Mutating a minibinder against an ApeI dehydratase-like protein

The target is an ApeI dehydratase-like domain-containing protein from Magnetospirillum gryphiswaldense.

Target sequence: MIEPTLINSRAMDGGIALDLYLDPDLLWFQGHFPHLPLLPGVVQLDWALLLAGRHLGLAAQYTDRFQVKYKAGLFPGDQVTLVLRHDRAKGRLGFEYRRDGALCSNGSLAVAS

Starting binder: SLKEEIELLENLLKFVEMIEKKSPKIEYDEEEDEVTVTLTADSKKREYSEEEKEKARKAFLMAFGSGSIEDYIDFLKKALKEMKEELKELEQQ

Structure prediction before any mutation:
């Protein structure tokens, strides 16, 4: 298991909000980080691209230009909301992960046109 | 399916390898307990001293789930090898 569980989705102004469950059985929690099973920030970034492809119709792509901020960790069993916004004019994908309304991480990524 | 998971993990490995090669800027704000990771088109590989690596340990853990990008790449390669072996066994049943 390497993808989050989708609980719900809803349209938002300029994007989509995805309610996700971080199953404790995810590969990312089974590693050798024994005292703090933290969802890696690079996985958060990868999921934003993957789910934007599926839910916003972006072609599957990788980015070589981004800025991401990590403020709070995401942990096994968390329910989080991923907000995705695609700025087609600027060729950028914006994302936020929130838990209980609090911002955990956010970023802006260049995406190919 | 296990095949799809292998593809996703291979793509993540390629992505992390590109990040490692381009050396993102990693900043940790101790007062705000916030990590910023930035990769630009002009990013160049930067070597970190042992002192810098130690101070940035928390930032690397938050960003990559390990104490270094190289360690995380090794983790992904090991996981991928195990998944490919599992797929081979399932296809032989």
């Amino acid at each position: 298991m390497i993808e989050p569980t989708l609980i719900n989705s809803r349209a938002m102004d300029g994007g989509i909000a995805l309610d996700l469950y971080l199953d404790p059985d995810l590969l990312w929690f089974q590693g050798h980080f024994p005292h703090l099973p933290l969802l890696p920030g690079v996985v958060q970034l990868d999921w934003a691209l993957l789910l934007a492809g599926r839910h916003l119709g972006l072609a599957a792509q990788y980015t070589d230009r981004f800025q991401v901020k990590y403020k709070a960790g995401l942990f096994p069993g968390d329910q989080v909301t991923l907000v995705l916004r695609h700025d087609r004019a600027k060729g950028r994908l914006g994302f936020e992960y929130r838990r209980d309304g609090a911002l955990c991480s956010n970023g802006s990524l260049a995406v190919a046109s | 399916s296990l095949k799809e998971e292998i593809e996703l993990l291979e793509n993540l490995l390629k992505f992390v390898e590109m990040i490692e090669k381009k050396s993102p800027k990693i900043e940790y704000d101790e007062e705000e307990d916030e990590v910023t990771v930035t990769l630009t088109a002009d990013s160049k590989k930067r070597e970190y001293s042992e002192e810098e690596k130690e101070k940035a340990r928390k930032a690397f853990l938050m960003a990559f789930g390990s104490g270094s990008i190289e360690d995380y790449i090794d983790f992904l390669k090991k996981a991928l090898k195990e998944m490919k072996e599992e797929l081979k066994e399932l296809e032989q049943q």

Every structure and binding effect described here is a computer prediction, not a measurement.

The first step is Leu39Glu/Thr40Val, and with it the binder is predicted to bind far less avidly than the starting design. Leu39, in the binder's second strand, rests against target Asp64 and Phe66. Glutamate keeps the backbone hydrogen bond to Phe66 and adds bonds to target Tyr62 and the Arg65 backbone, but these may not repay the cost of tucking a charge beside an aromatic ring. Val40 loses threonine's faint contacts and could share the blame. The starting design remains the current lead.

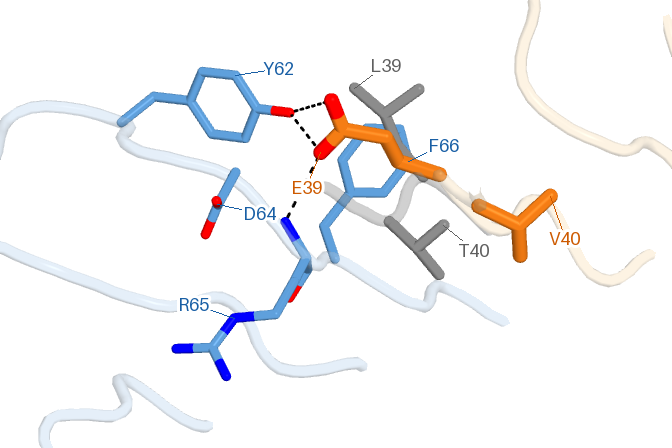
Leu39Glu/Thr40Val near target Tyr62, Asp64, Arg65 and Phe66, with old side chains gray, new ones orange and target residues blue. Dashes in these pictures mark polar contacts in a single prediction; the text counts only contacts that most of the models share.

Next is Ala63Lys, which is expected to bind more loosely than the current lead. Ala63, in the binder's second helix, makes backbone hydrogen bonds to target Gly41 and Val42. Lysine gives these up and bonds to the backbone of target Lys71 instead, suggesting that a long, charged side chain cannot fit where alanine sits. Alanine stays.

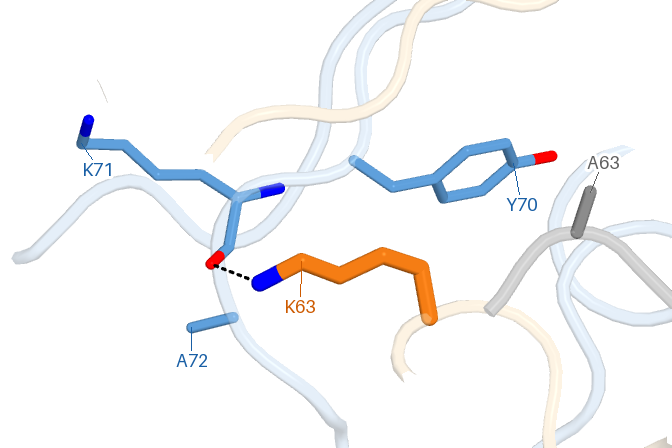
Ala63Lys near target Tyr70, Lys71 and Ala72, with the old binder overlaid on the new pose.

The thing to know about Glu34Leu is that it leaves predicted binding about the same. This strand position trades a salt bridge to target Lys69 for packing against Lys69 and Lys71. Lysine's long hydrocarbon stem may make that an even exchange. The mutation is not kept.

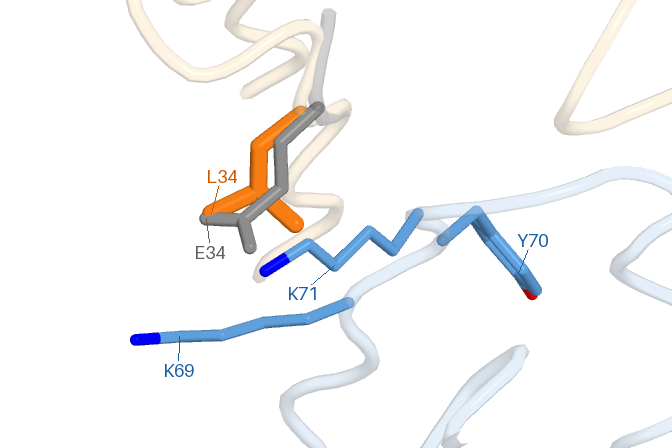
Glu34Leu beside target Lys69, Tyr70 and Lys71.

With Leu12Phe/Gln92Ser, the modelled binder holds the target more avidly. Leu12, in the binder's first helix, touches target Trp28 and Asp46. Phenylalanine keeps both and also reaches Val42 and Val43, although binder Phe15 and Val16 lose touch with Val42. Position 92 has no lasting contact either way, so better filling of this hydrophobic patch is the likely explanation, though the pair is not separated. Both mutations enter the current lead.

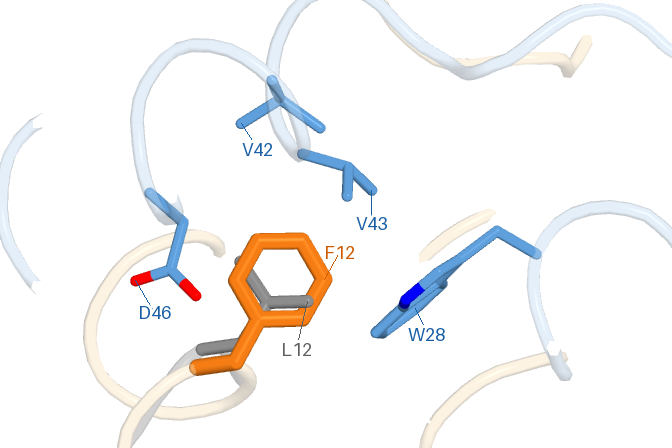
Leu12Phe among target Trp28, Val42, Val43 and Asp46.

Phe15Ser/Leu61Val comes out looser in the prediction. In the first helix, Phe15 lies against target Leu45 and Tyr62, while serine reaches only Tyr62. In the second, Leu61 leans on target Phe33, while valine merely grazes target Leu36 and Leu38. Both mutations remove hydrophobic surface, so either could be responsible, and both are dropped.

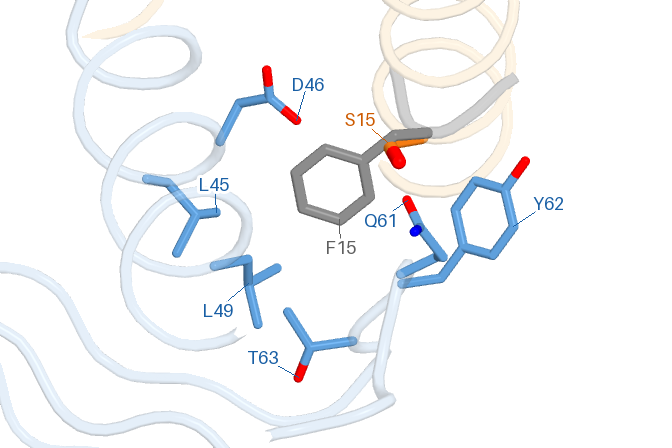
Phe15Ser with target Leu45, Tyr62 and their neighbors.

Glu50Ala leaves the computed interaction essentially alone. Neither side chain at this second-helix position makes steady contact with the target, and the current lead keeps its glutamate.

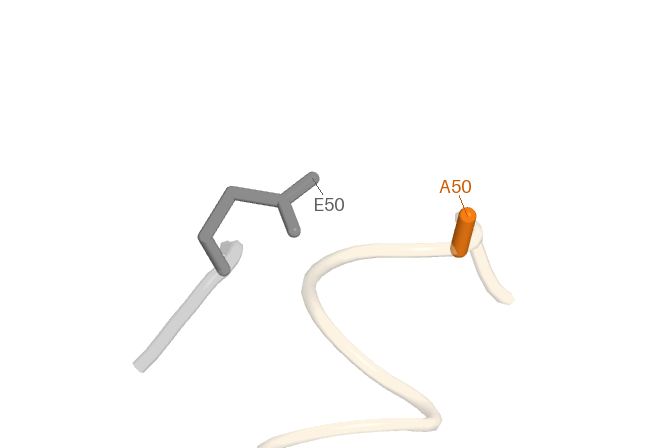
Glu50Ala, with the old binder overlaid on the new pose and no target residue near enough to draw.

With Glu32Gln/Val37Pro, the binder is expected to bind far less avidly. Binder Val37 pairs its backbone with target Val68, strand to strand. Proline still touches target Val68 and Tyr70, but it has no amide hydrogen and the backbone bond disappears. Binder Thr36 and Thr38 also lose their hydrogen bonds to the target. Loop position 32 has no stable contact in either design, so disrupted strand pairing is the likelier cause. Neither mutation is kept.

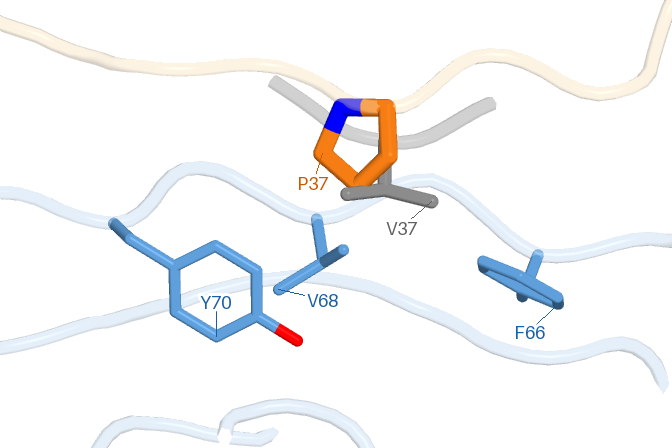
Val37Pro opposite target Phe66, Val68 and Tyr70.

Then comes Glu34Asp/Ser66Met, predicted to be looser than the current lead. Glu34 here forms salt bridges with target Lys69 and Lys71, and the shorter aspartate keeps only the latter. Binder Thr36 also lets go of Lys69. In a binder loop, Met66 presses against target His32 and Phe33, where serine only brushed Phe33. Despite that added contact, the pair is set aside.

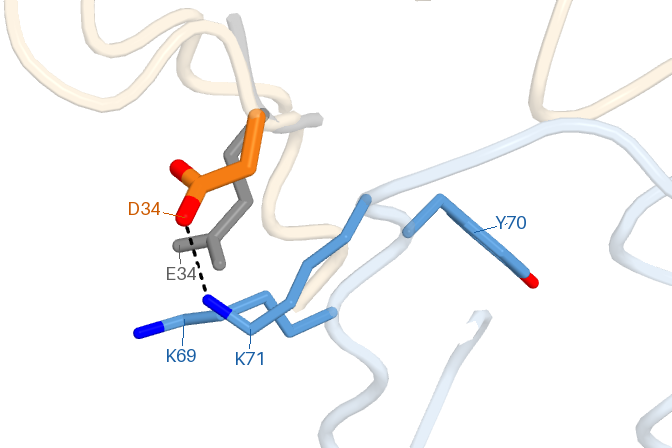
Glu34Asp beside target Lys69, Tyr70 and Lys71.

What Thr36Ala does is weaken the predicted interaction. Threonine lies against target Gln67 and Lys69 and hydrogen-bonds to the lysine. Alanine hardly reaches the target, and binder Thr38 loses its bond to Gln67 too. Threonine stays, probably helped by both its hydroxyl and its strand-friendly branched shape.

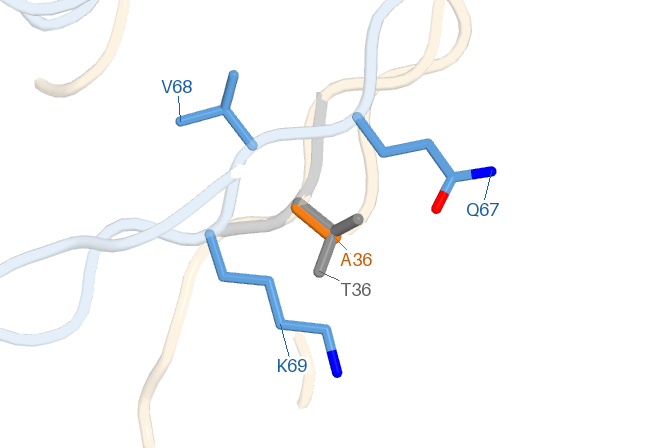
Thr36Ala opposite target Gln67, Val68 and Lys69.

With Phe12Val, the modelled binder grips less tightly. Valine retains target Trp28 and Asp46 but falls short of Val42 and Val43. Binder Val16 regains its contact with Val42, apparently without making up the difference. Phenylalanine has now fared better than two smaller residues, which suggests that this site rewards a large ring. It stays.

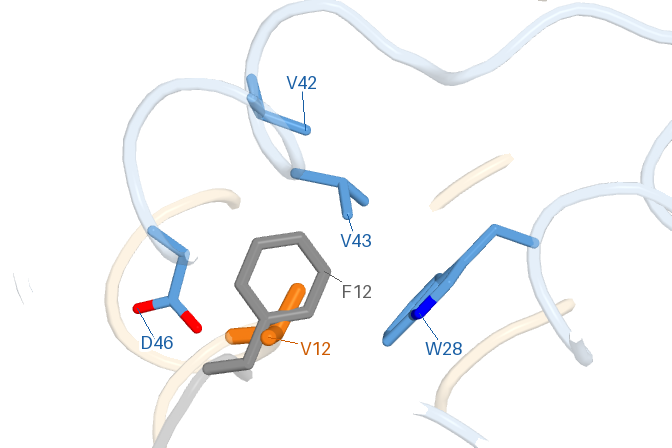
Phe12Val among target Trp28, Val42, Val43 and Asp46.

The next step, Tyr72Phe, is predicted to be tighter than the current lead. This third-helix ring already sits against target Pro40 and Val42, and without its hydroxyl it also meets Trp28. A fully nonpolar ring plausibly settles better among these hydrophobic neighbors, though contacts shift elsewhere too, notably around target Lys71. Phe72 is carried forward.

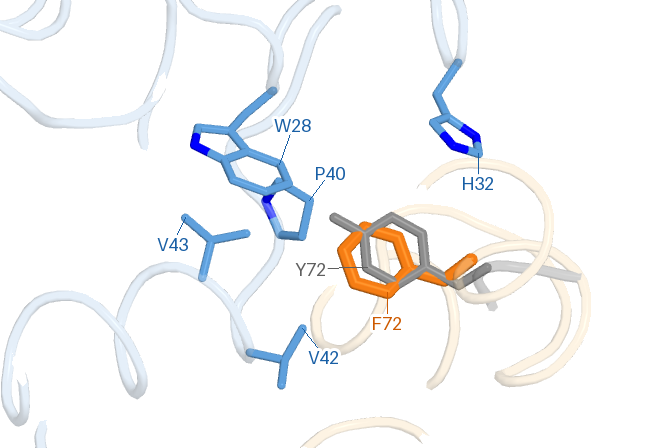
Tyr72Phe near target Trp28, His32, Pro40, Val42 and Val43.

Ala41Ser makes little difference to computed binding. Alanine in this binder loop touches target Arg65 and serine does not, so that small contact appears dispensable. The current lead is unchanged.

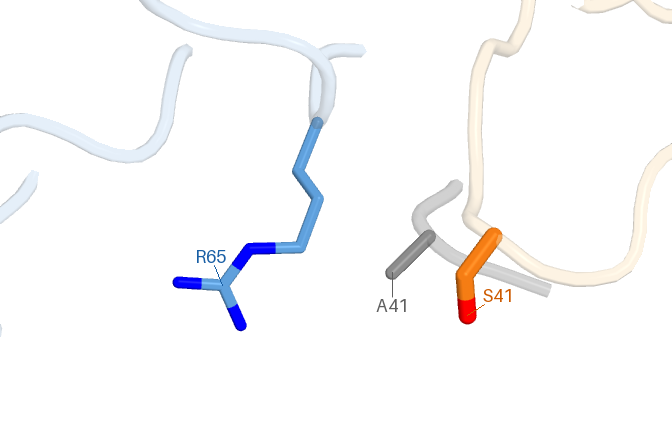
Ala41Ser near target Arg65.

With Ala41Pro/Ala56Leu, the binder is expected to bind more avidly. Proline keeps the contact with target Arg65 and adds Asp64. It sits beyond the paired strand, where its rigid ring may steady the loop without costing a strand bond. Position 56 makes no lasting target contact before or after, but leucine could help the second helix pack within the binder, so the credit cannot be divided. Both join the current lead.

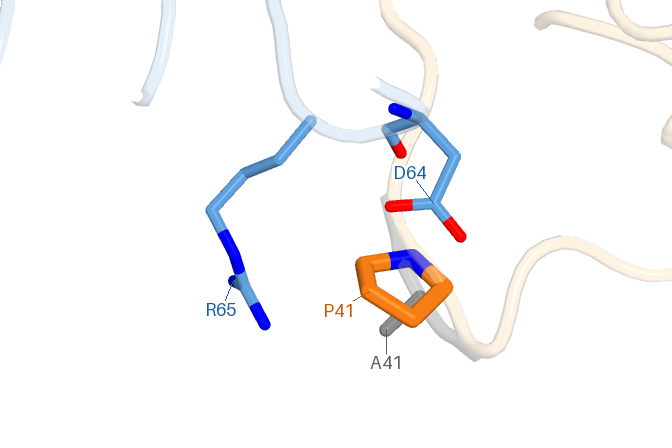
Ala41Pro beside target Asp64 and Arg65.

Met18Thr is, by prediction, about level with the current lead. Methionine reaches from the first helix to target Asp64, and threonine loses that contact at no evident cost, perhaps because binder Lys22, Leu39 and Pro41 also engage Asp64. Methionine is retained.

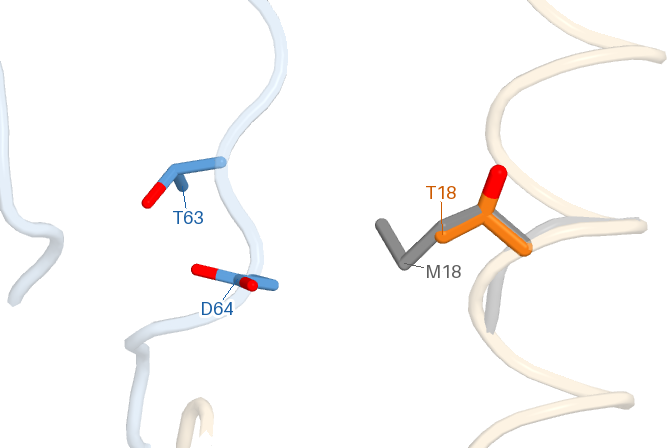
Met18Thr near target Thr63 and Asp64.

The thing to know about Asn11His/Glu34Asp is that it leaves modelled binding much as it was. Either residue at binder position 11 only skims target Tyr62. This time Asp34 forms salt bridges with both target Lys69 and Lys71, while binder Glu32 loses its hold on Lys71. Aspartate thus seems tolerable, hinting that Ser66Met drove the earlier loss, although the surrounding design differs. The pair is not adopted.

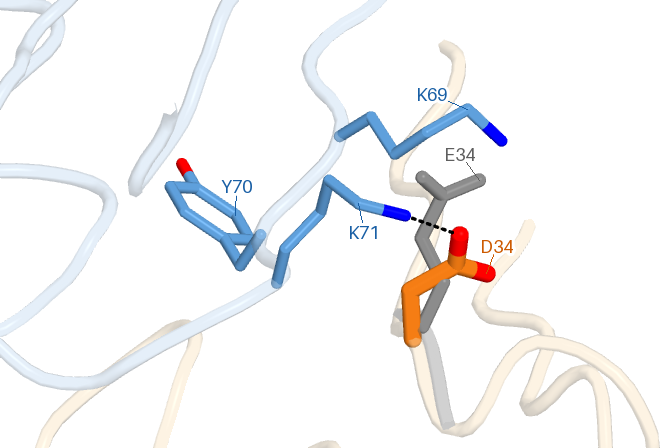
Glu34Asp with target Lys69, Tyr70 and Lys71.

With Val35Tyr/Gly67Trp, predicted affinity falls. Tyr35 preserves the strand's backbone bond to target Tyr70 but loses valine's packing against it. Gly67 lightly touches target Phe33, whereas tryptophan finds no steady contact. Lost packing or a loop that needs glycine's flexibility could each explain the result, and both mutations are discarded.

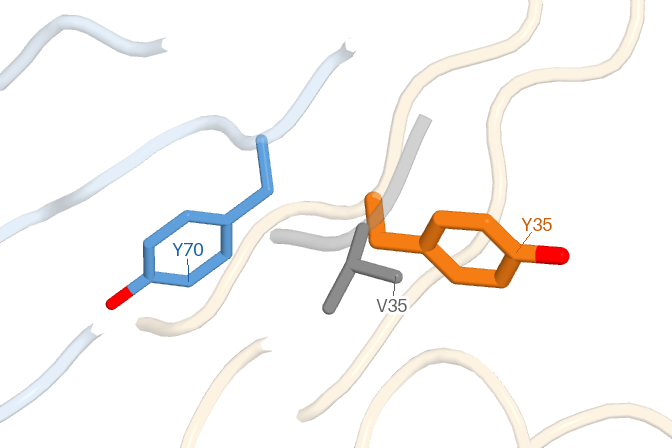
Val35Tyr beside target Tyr70.

Leu39Tyr is computed to be looser than the current lead. Tyrosine keeps leucine's contacts with target Asp64 and Phe66, backbone bond included, so these do not explain the drop. However, binder Met18 and Lys22 lose their hold on Asp64, including a salt bridge, which suggests that the larger ring nudges the first helix aside. Leucine stays.

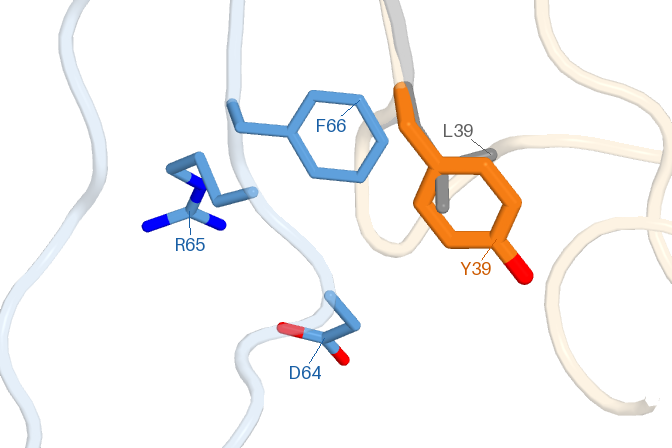
Leu39Tyr near target Asp64, Arg65 and Phe66.

The best design overall carries Leu12Phe/Ala41Pro/Ala56Leu/Tyr72Phe/Gln92Ser. It is predicted to bind far better than the start, and its interface is modelled with confidence.

Final binder: SLKEEIELLENFLKFVEMIEKKSPKIEYDEEEDEVTVTLTPDSKKREYSEEEKEKLRKAFLMAFGSGSIEDFIDFLKKALKEMKEELKELESQ

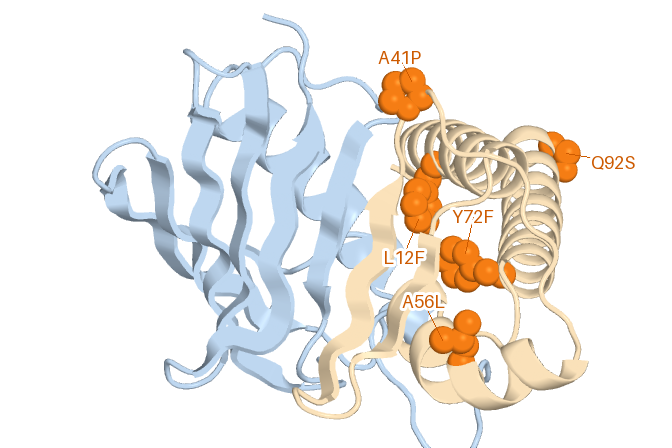
The final complex, with the target pale blue, the binder pale orange and side chains that differ from the start as orange spheres.

The predictions favor a binder that covers the target's hydrophobic patch around Trp28, Pro40, Val42 and Val43 with nonpolar rings. Phenylalanine does best among the residues tried at binder positions 12 and 72. Nearby, a small residue at 63 appears to let the backbone bond to target Gly41 and Val42, and shrinking binder Phe15 and Leu61 together is disfavored.

They also favor an intact strand along target Phe66 to Tyr70, with valines at binder positions 35 and 37, a hydrogen-bonding threonine at 36 and a medium-sized hydrophobic residue at 39. Proline looks welcome in the loop at 41 and best avoided at 37, though each appears only alongside another mutation. Avoid tyrosine and probably charge at 39, and be wary of bulk at 66 and 67. Binder positions 11, 18, 34 and 50 accept the substitutions tried with little apparent change in predicted binding.